# Mutating a minibinder against an SMI1/KNR4 family protein

The target is an SMI1/KNR4 family protein from Planctomycetota.

Target sequence: MIAELIAANNPAARPVSVDESAVHFLSENDVPEWIVRSLTATAYDEWMPLQNHFIAPVNLLRDLNNEDLYRPWFHRRYLTVGGGLNGDPIAIDLNTHRMCFLFHDEMYPREDYLPDDFVLHTPLTYTDFWTGVANDPSFPVDAYEAEECWGRPQRS

Starting binder: MVEAREQGNWISVKYIDPDSGYAYSFFVPRSKSEVLDKLDEIEGMEIEEAIEYLIERFGAVLLPPVRR

Predicted starting complex, target first:
Amino acid sequence: MIAELIAANNPAARPVSVDESAVHFLSENDVPEWIVRSLTATAYDEWMPLQNHFIAPVNLLRDLNNEDLYRPWFHRRYLTVGGGLNGDPIAIDLNTHRMCFLFHDEMYPREDYLPDDFVLHTPLTYTDFWTGVANDPSFPVDAYEAEECWGRPQRS
Amino acid sequence: MVEAREQGNWISVKYIDPDSGYAYSFFVPRSKSEVLDKLDEIEGMEIEEAIEYLIERFGAVLLPPVRR
């Protein structure tokens, strides 16, 4: 279903094979099987737009999540799988299996930060999140719009 | 190296830095298709200049870079 929405939104894109190493990466990080099936249903070698959001290439998720700017979140068990309209990463919280936006602009200039303080948690599962992106014209497009919907869990 | 193609309501512009191997992915609104006439100019820019140019002139969305 989500794979069909991606394909319909990107008719010129050509699928590639899913690398076995990408499947292994997801499994070794305890990504639930139903999310793995969605991520691997169709693979592309580049970012894929869906409405005003973007879906990361599954074969590059290991490298994406190990980049220096994003690895601190990954070490806190936030797996980046997409991006919002302002470039905020969209991640799966690997402990709750709910989707998050990451405040990448607020974290970048800091050297002494706690990554958890820069996460906007949503109540949505992986499938509900992307279904909302595809079908809801008012779905939040970045961490700041998501904050208006769901608030920060703490600390202003 | 700069590559571009249309993807639905977006124009995908990929800037590949040959020194680092990082691929920078930009998505430009399709209404700003004149970006396609500027690819040679963008290729001549350093990445910091290209980011500013694409975002400010064409409203591009920049996604996290990935090594390829």

None of these binders has been made or tested in a lab, so every structure and outcome is a prediction.

## Round 1: F to R at position 27

True or false: the binder with F to R at position 27 would outperform the starting design. False, it is predicted to do far worse.

The binder's F27, on its third strand, rests against target residues W47, P49 and F54. With arginine there, the binder finds no convincing placement, probably because a charged group is a poor partner for this nonpolar patch. The starting design remains the parent, the one that new mutations build on.

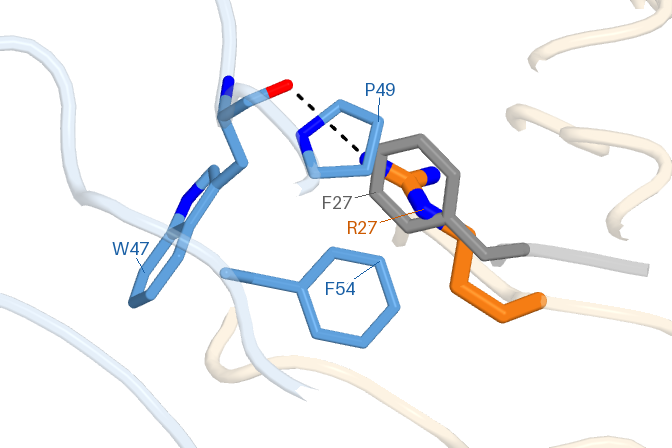
F to R at position 27, with the old side chain in gray, the new one in orange, and target residues W47, P49 and F54 in blue. Each close-up shows one of several predicted models, with close polar atoms joined by dashes; the description keeps to bonds found in a majority of the models.

## Round 2: Q to L at position 7

Is Q to L at position 7 a gain or a loss for binding? A predicted gain.

On the binder's first strand, Q7 hydrogen-bonds to target N10 and touches P49. Leucine gives up that bond and lies against both M48 and P49, which plausibly suit its nonpolar side chain. Nearby, binder R5 gains a salt bridge to target D45, and binder S12 a hydrogen bond to target E46. This variant becomes the parent.

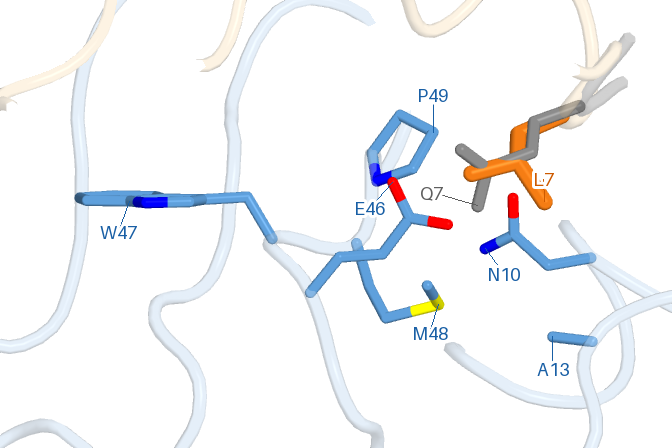
Q to L at position 7, near target N10, M48 and P49.

## Round 3: L to F at position 7

True or false: L to F at position 7 would cost the binder some binding. True, predicted binding drops.

The ring keeps leucine's target partners, M48 and P49, and also reaches N10, A13 and E46. However, the links just gained by binder R5 and S12 disappear. The larger side chain may be crowding its polar neighbors, and L7 stays.

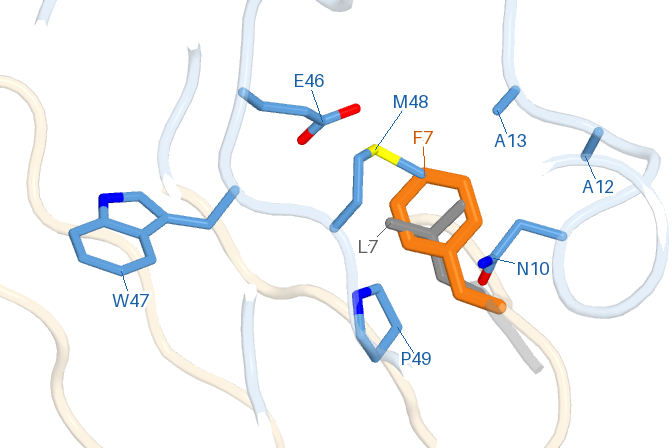
L to F at position 7, among target N10, A13, E46, M48 and P49.

## Round 4: L to M at position 63

What does L to M at position 63 do to the strength of the complex? Nothing notable, by the prediction.

In this binder loop, either residue sits against target W47 and F54, as one might expect of similarly sized hydrophobic side chains. Binder V66 picks up target L60 without evident benefit. The parent keeps leucine.

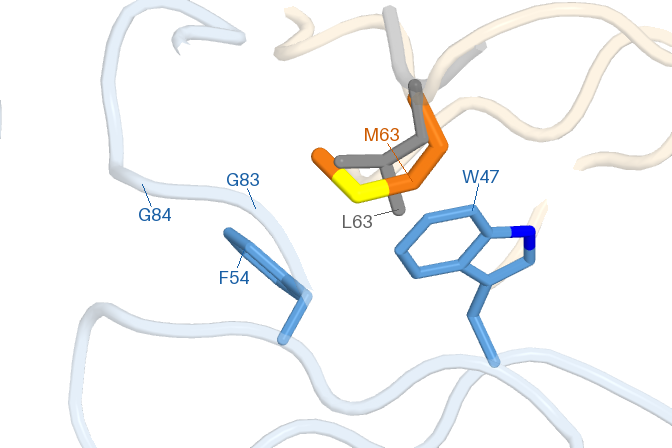
L to M at position 63, beside target W47 and F54.

## Round 5: R to K at position 67

True or false: the variant with R to K at position 67 would outperform the parent. False, the two are expected to tie.

In the binder's tail, R67 uses its backbone to hydrogen-bond to target E67. Lysine preserves the positive charge but only grazes target D63 and E67, suggesting that the bond matters little. The parent is unchanged.

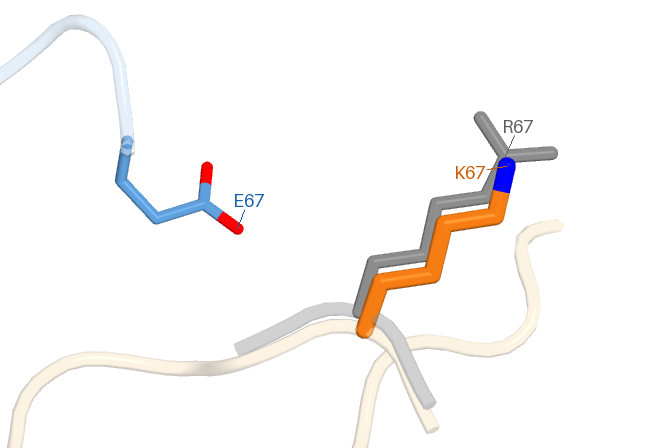
R to K at position 67, near target E67.

## Round 6: R to K at position 30

Would you call R to K at position 30 a gain or a loss? Seemingly neither, as the prediction is a wash.

Neither side chain has a lasting contact with the target from this binder loop, so exchanging one positive residue for another has little to disturb. R30 stays.

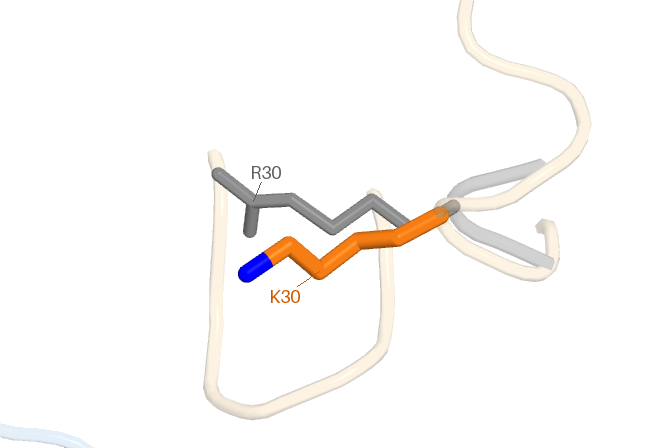
R to K at position 30, with no target residue close enough to draw.

## Round 7: F to S at position 27

True or false: F to S at position 27 would sacrifice some binding. True, and the predicted loss is large.

Serine is small and polar, with little to replace the ring's coverage of target W47, P49 and F54, and no reliable bound arrangement emerges. Alongside the arginine result, this points to a need for nonpolar bulk here. The parent retains F27.

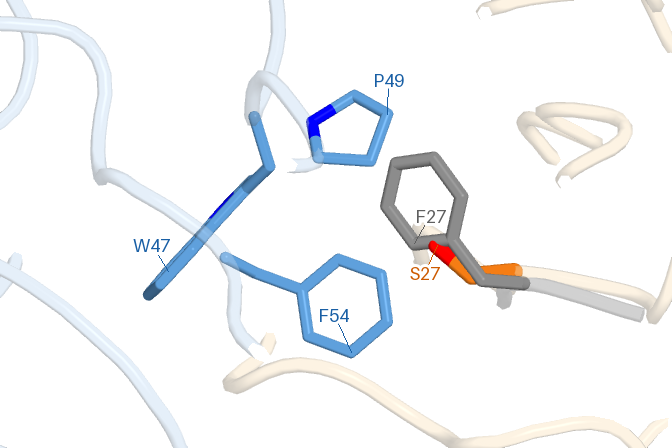
F to S at position 27, facing target W47, P49 and F54.

## Round 8: L to P at position 63

How does L to P at position 63 affect the complex? It is predicted to weaken it.

Proline still meets target W47 and F54. Binder L7 and G8 even gain contacts, while binder R68 leaves target L60, so the contacts offer no clear explanation. Proline's restricted backbone may suit this loop poorly. The mutation is dropped.

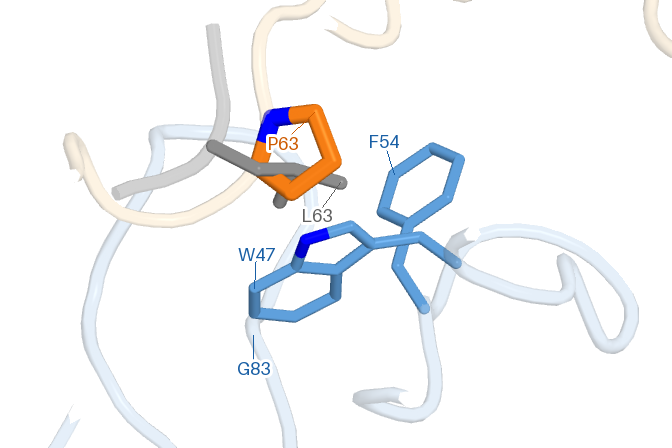
L to P at position 63, beside target W47, F54 and G83.

## Round 9: R to V at position 68

True or false: the variant with R to V at position 68 would beat the parent. False, their computed binding is about equal.

The binder's last residue, R68, leans on target L60, whereas valine finds no steady partner. Binder V66 also lets go of target D63, and binder R67 of target E67. These tail contacts appear dispensable, and the parent stays as it is.

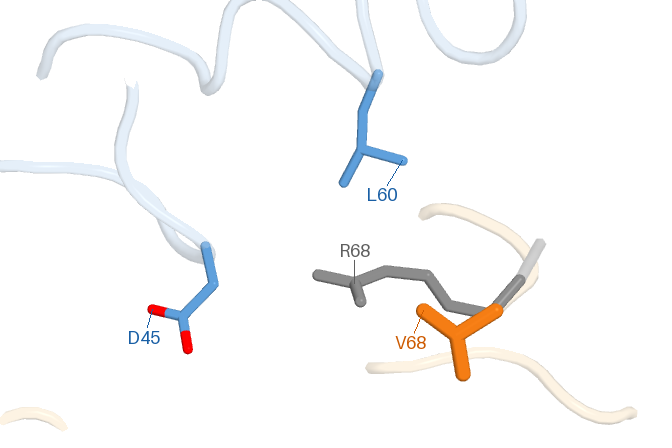
R to V at position 68, near target D45 and L60.

## Round 10: R to Y at position 5

Does R to Y at position 5 come out as a gain or a loss? A loss, according to the prediction.

From the first strand, binder R5 forms salt bridges with target D45 and E46. Tyrosine touches and hydrogen-bonds to E46 but offers no positive charge, a likely drawback beside this acidic pair. Contacts along the binder's tail also fall away. R5 is kept.

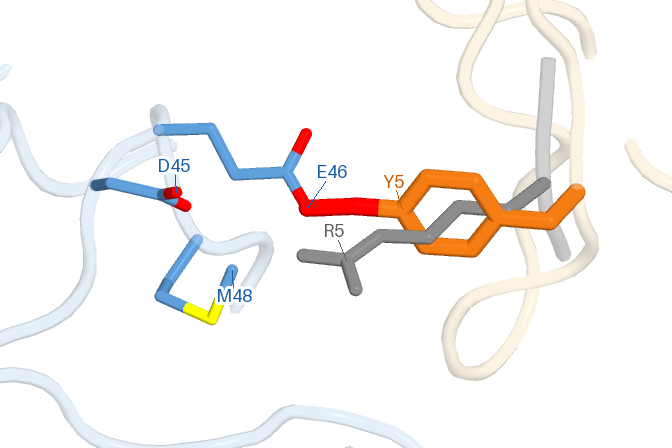
R to Y at position 5, beside target D45, E46 and M48.

## Round 11: mutations at positions 5, 10, 63 and 64

True or false: combining R to Y at position 5, W to L at position 10, L to F at position 63 and P to A at position 64 would cost binding. True, predicted binding falls steeply.

Besides R5's salt bridges, the parent has W10 covering target P49, F54 and L85, and its L63 and P64 both meeting target W47. The variant cannot be placed with confidence. The position 5 mutation is unfavorable alone, but the share of each remains unknown. None is kept.

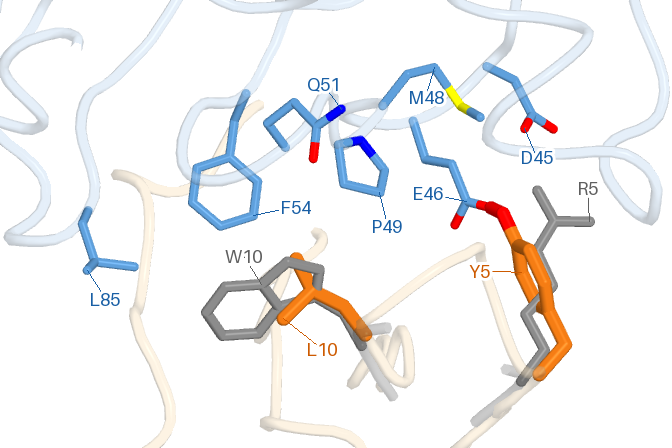
W to L at position 10 and R to Y at position 5, with target D45, E46, P49, F54 and L85.

## Round 12: mutations at positions 5, 22, 27 and 66

What happens to the complex with R to S at position 5, Y to T at position 22, F to L at position 27 and V to G at position 66? It is predicted to become much weaker.

All four side chains shrink, and the binder has no dependable docked position. Losing binder R5's salt bridges and F27's ring could explain it, though binder Y22 also engages target E67, and binder V66 target D63 and L64. The effects cannot be separated, and the parent stands.

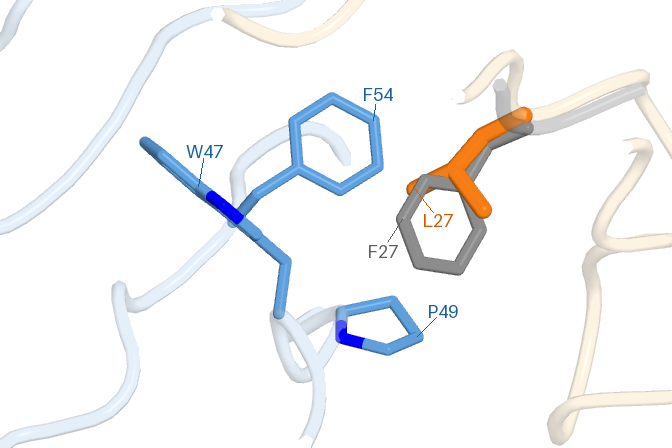
F to L at position 27, facing target W47, P49 and F54.

## Round 13: K to Y at position 14

True or false: K to Y at position 14 would improve on the parent. False, the prediction is a tie.

On the second strand, binder K14 only brushes target D45 and E46. Tyrosine settles against E46, and binder L7 reaches target A13, but extra contact need not mean better binding. K14 remains.

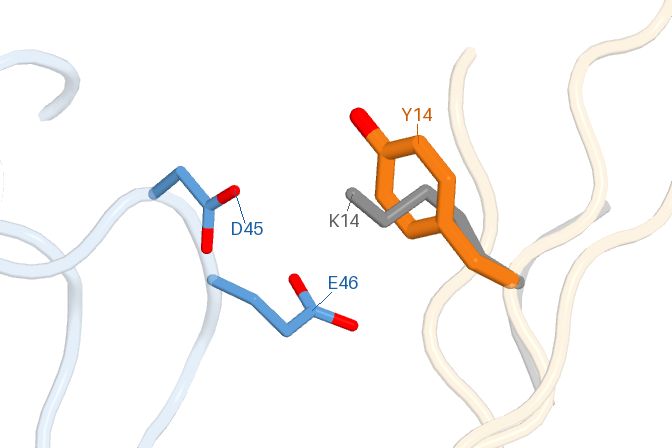
K to Y at position 14, near target D45 and E46.

## Round 14: mutations at positions 10, 12, 22 and 66

Is it a gain or a loss to combine W to N at position 10, S to H at position 12, Y to K at position 22 and V to L at position 66? A predicted loss.

Binder W10 covers target P49, F54 and L85 and hydrogen-bonds to the backbone of Q51, while asparagine merely skims P49 and F54. Histidine touches target E46 without serine's hydrogen bond, lysine loses target E67, and leucine leaves target D63 and L64 to graze H104. The missing tryptophan is a plausible but unproven cause. All four are discarded.

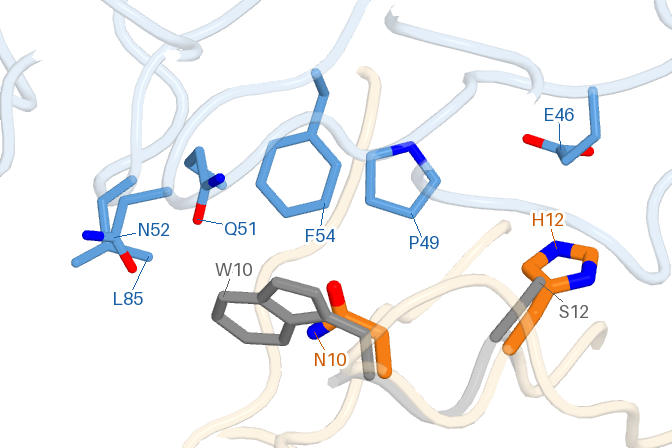
W to N at position 10 and S to H at position 12, with target E46, P49, Q51, F54 and L85.

## Round 15: G to L at position 8

True or false: G to L at position 8 would give up some binding. True, by a wide predicted margin.

Binder G8 sits in the loop between the first two strands, lightly touching target N9 and N10. Leucine presses against N9, while binder R5 loses target D45 and binder R68 loses target L60. Glycine allows backbone angles that other residues resist, so leucine may strain the turn or simply lack room. G8 stays.

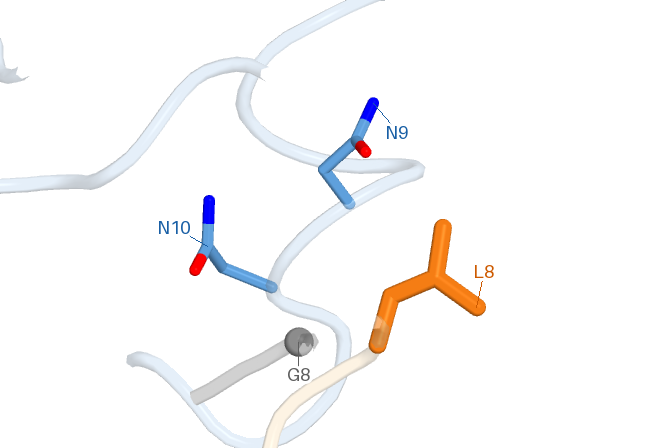
G to L at position 8, next to target N9 and N10.

## Round 16: V to W at position 61

What does V to W at position 61 do to the complex? It lowers its predicted strength.

Binder V61, a loop residue, nestles against target F54 and L85. Tryptophan keeps L85 but trades F54 for N86, and binder R67 loses its bond to target E67. The big ring may not fit where valine does, and the parent keeps V61.

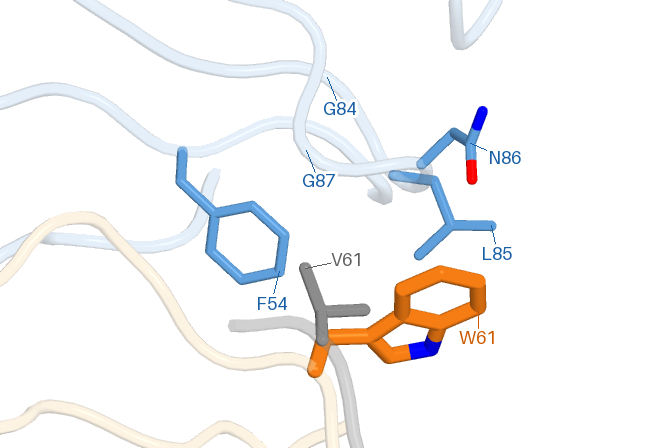
V to W at position 61, near target F54, L85 and N86.

## Round 17: mutations at positions 7, 23, 30 and 63

True or false: a variant with L to Y at position 7, A to S at position 23, R to K at position 30 and L to I at position 63 would outperform the parent. False, it is expected to underperform.

Tyrosine spreads onto target N10, A12 and A13 and hydrogen-bonds to E46, while isoleucine keeps target W47 and F54. Binder positions 23 and 30 stay off the interface. Elsewhere, binder Y22 loses target E67 and binder P64 loses target W47. The result echoes phenylalanine at position 7, though it cannot be pinned on tyrosine. The parent carries on.

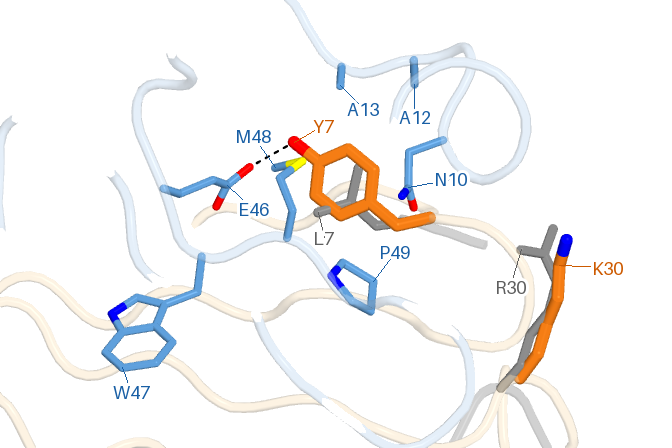
L to Y at position 7 and R to K at position 30, with target N10, A13, E46, M48 and P49.

## Round 18: mutations at positions 44, 63, 67 and 68

Would you expect a gain or a loss from G to R at position 44, L to Y at position 63, R to K at position 67 and R to Q at position 68? The prediction is a large gain, and all four are carried forward.

Binder Y63 retains target W47 and F54, extends to G83 and G87, and hydrogen-bonds to the backbone of G84. Glycines leave the backbone accessible, which may suit a flat ring tipped with a hydroxyl. Binder Q68 exchanges target L60 for a hydrogen bond to the backbone of D45. The binder's K67 and its helix residue R44 have no steady target partners.

The whole binder also shifts. Its E3 forms a salt bridge with target R14, and its R5 bonds to the backbone of target A12, while coming close to R14's like charge. Binder Y22 releases target E67, and binder V61 releases target L85. Tyrosine is a tempting explanation, but no variant tests it alone.

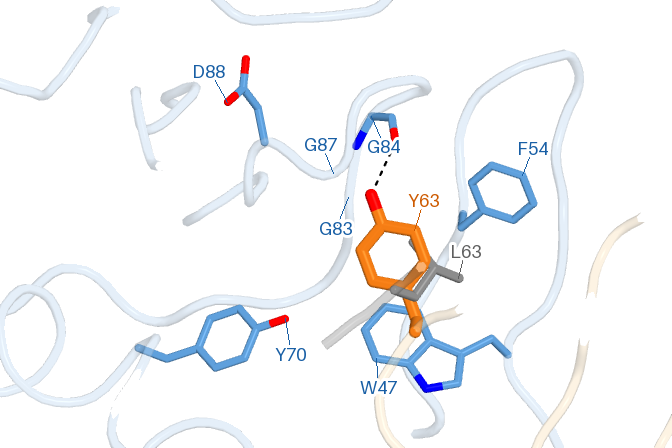
L to Y at position 63, among target W47, F54, G83, G84 and G87.

## The resulting design

The round 18 variant, which also carries Q to L at position 7, is the best overall. It has a confidently modelled interface and is predicted to bind far better than the starting design.

Final sequence: MVEARELGNWISVKYIDPDSGYAYSFFVPRSKSEVLDKLDEIERMEIEEAIEYLIERFGAVLYPPVKQ

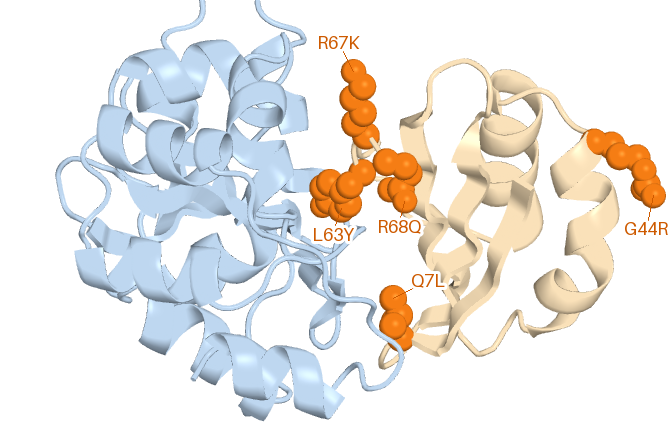
The whole final complex, with the target in pale blue, the binder in pale orange and the side chains that differ from the start as orange spheres.

## What this target wants from a binder

The predictions favor hydrophobic coverage of target W47, P49 and F54, supplied by the binder's aromatic F27 and W10, compact V61 and P64. At binder position 63, leucine and methionine perform alike, while the best design has a tyrosine that reaches the target's glycine-rich stretch.

Beside that patch, they favor leucine at binder position 7, glycine at 8, and a positive arginine at 5 facing target D45 and E46. Binder positions 14, 30, 67 and 68 tolerate the single mutations tried.

They disfavor polar or charged residues at binder position 27, an aromatic ring at 7, bulk at 8 or 61, and proline at 63. Touching more of the target is no guarantee of a predicted gain, especially when neighboring interactions are lost in exchange.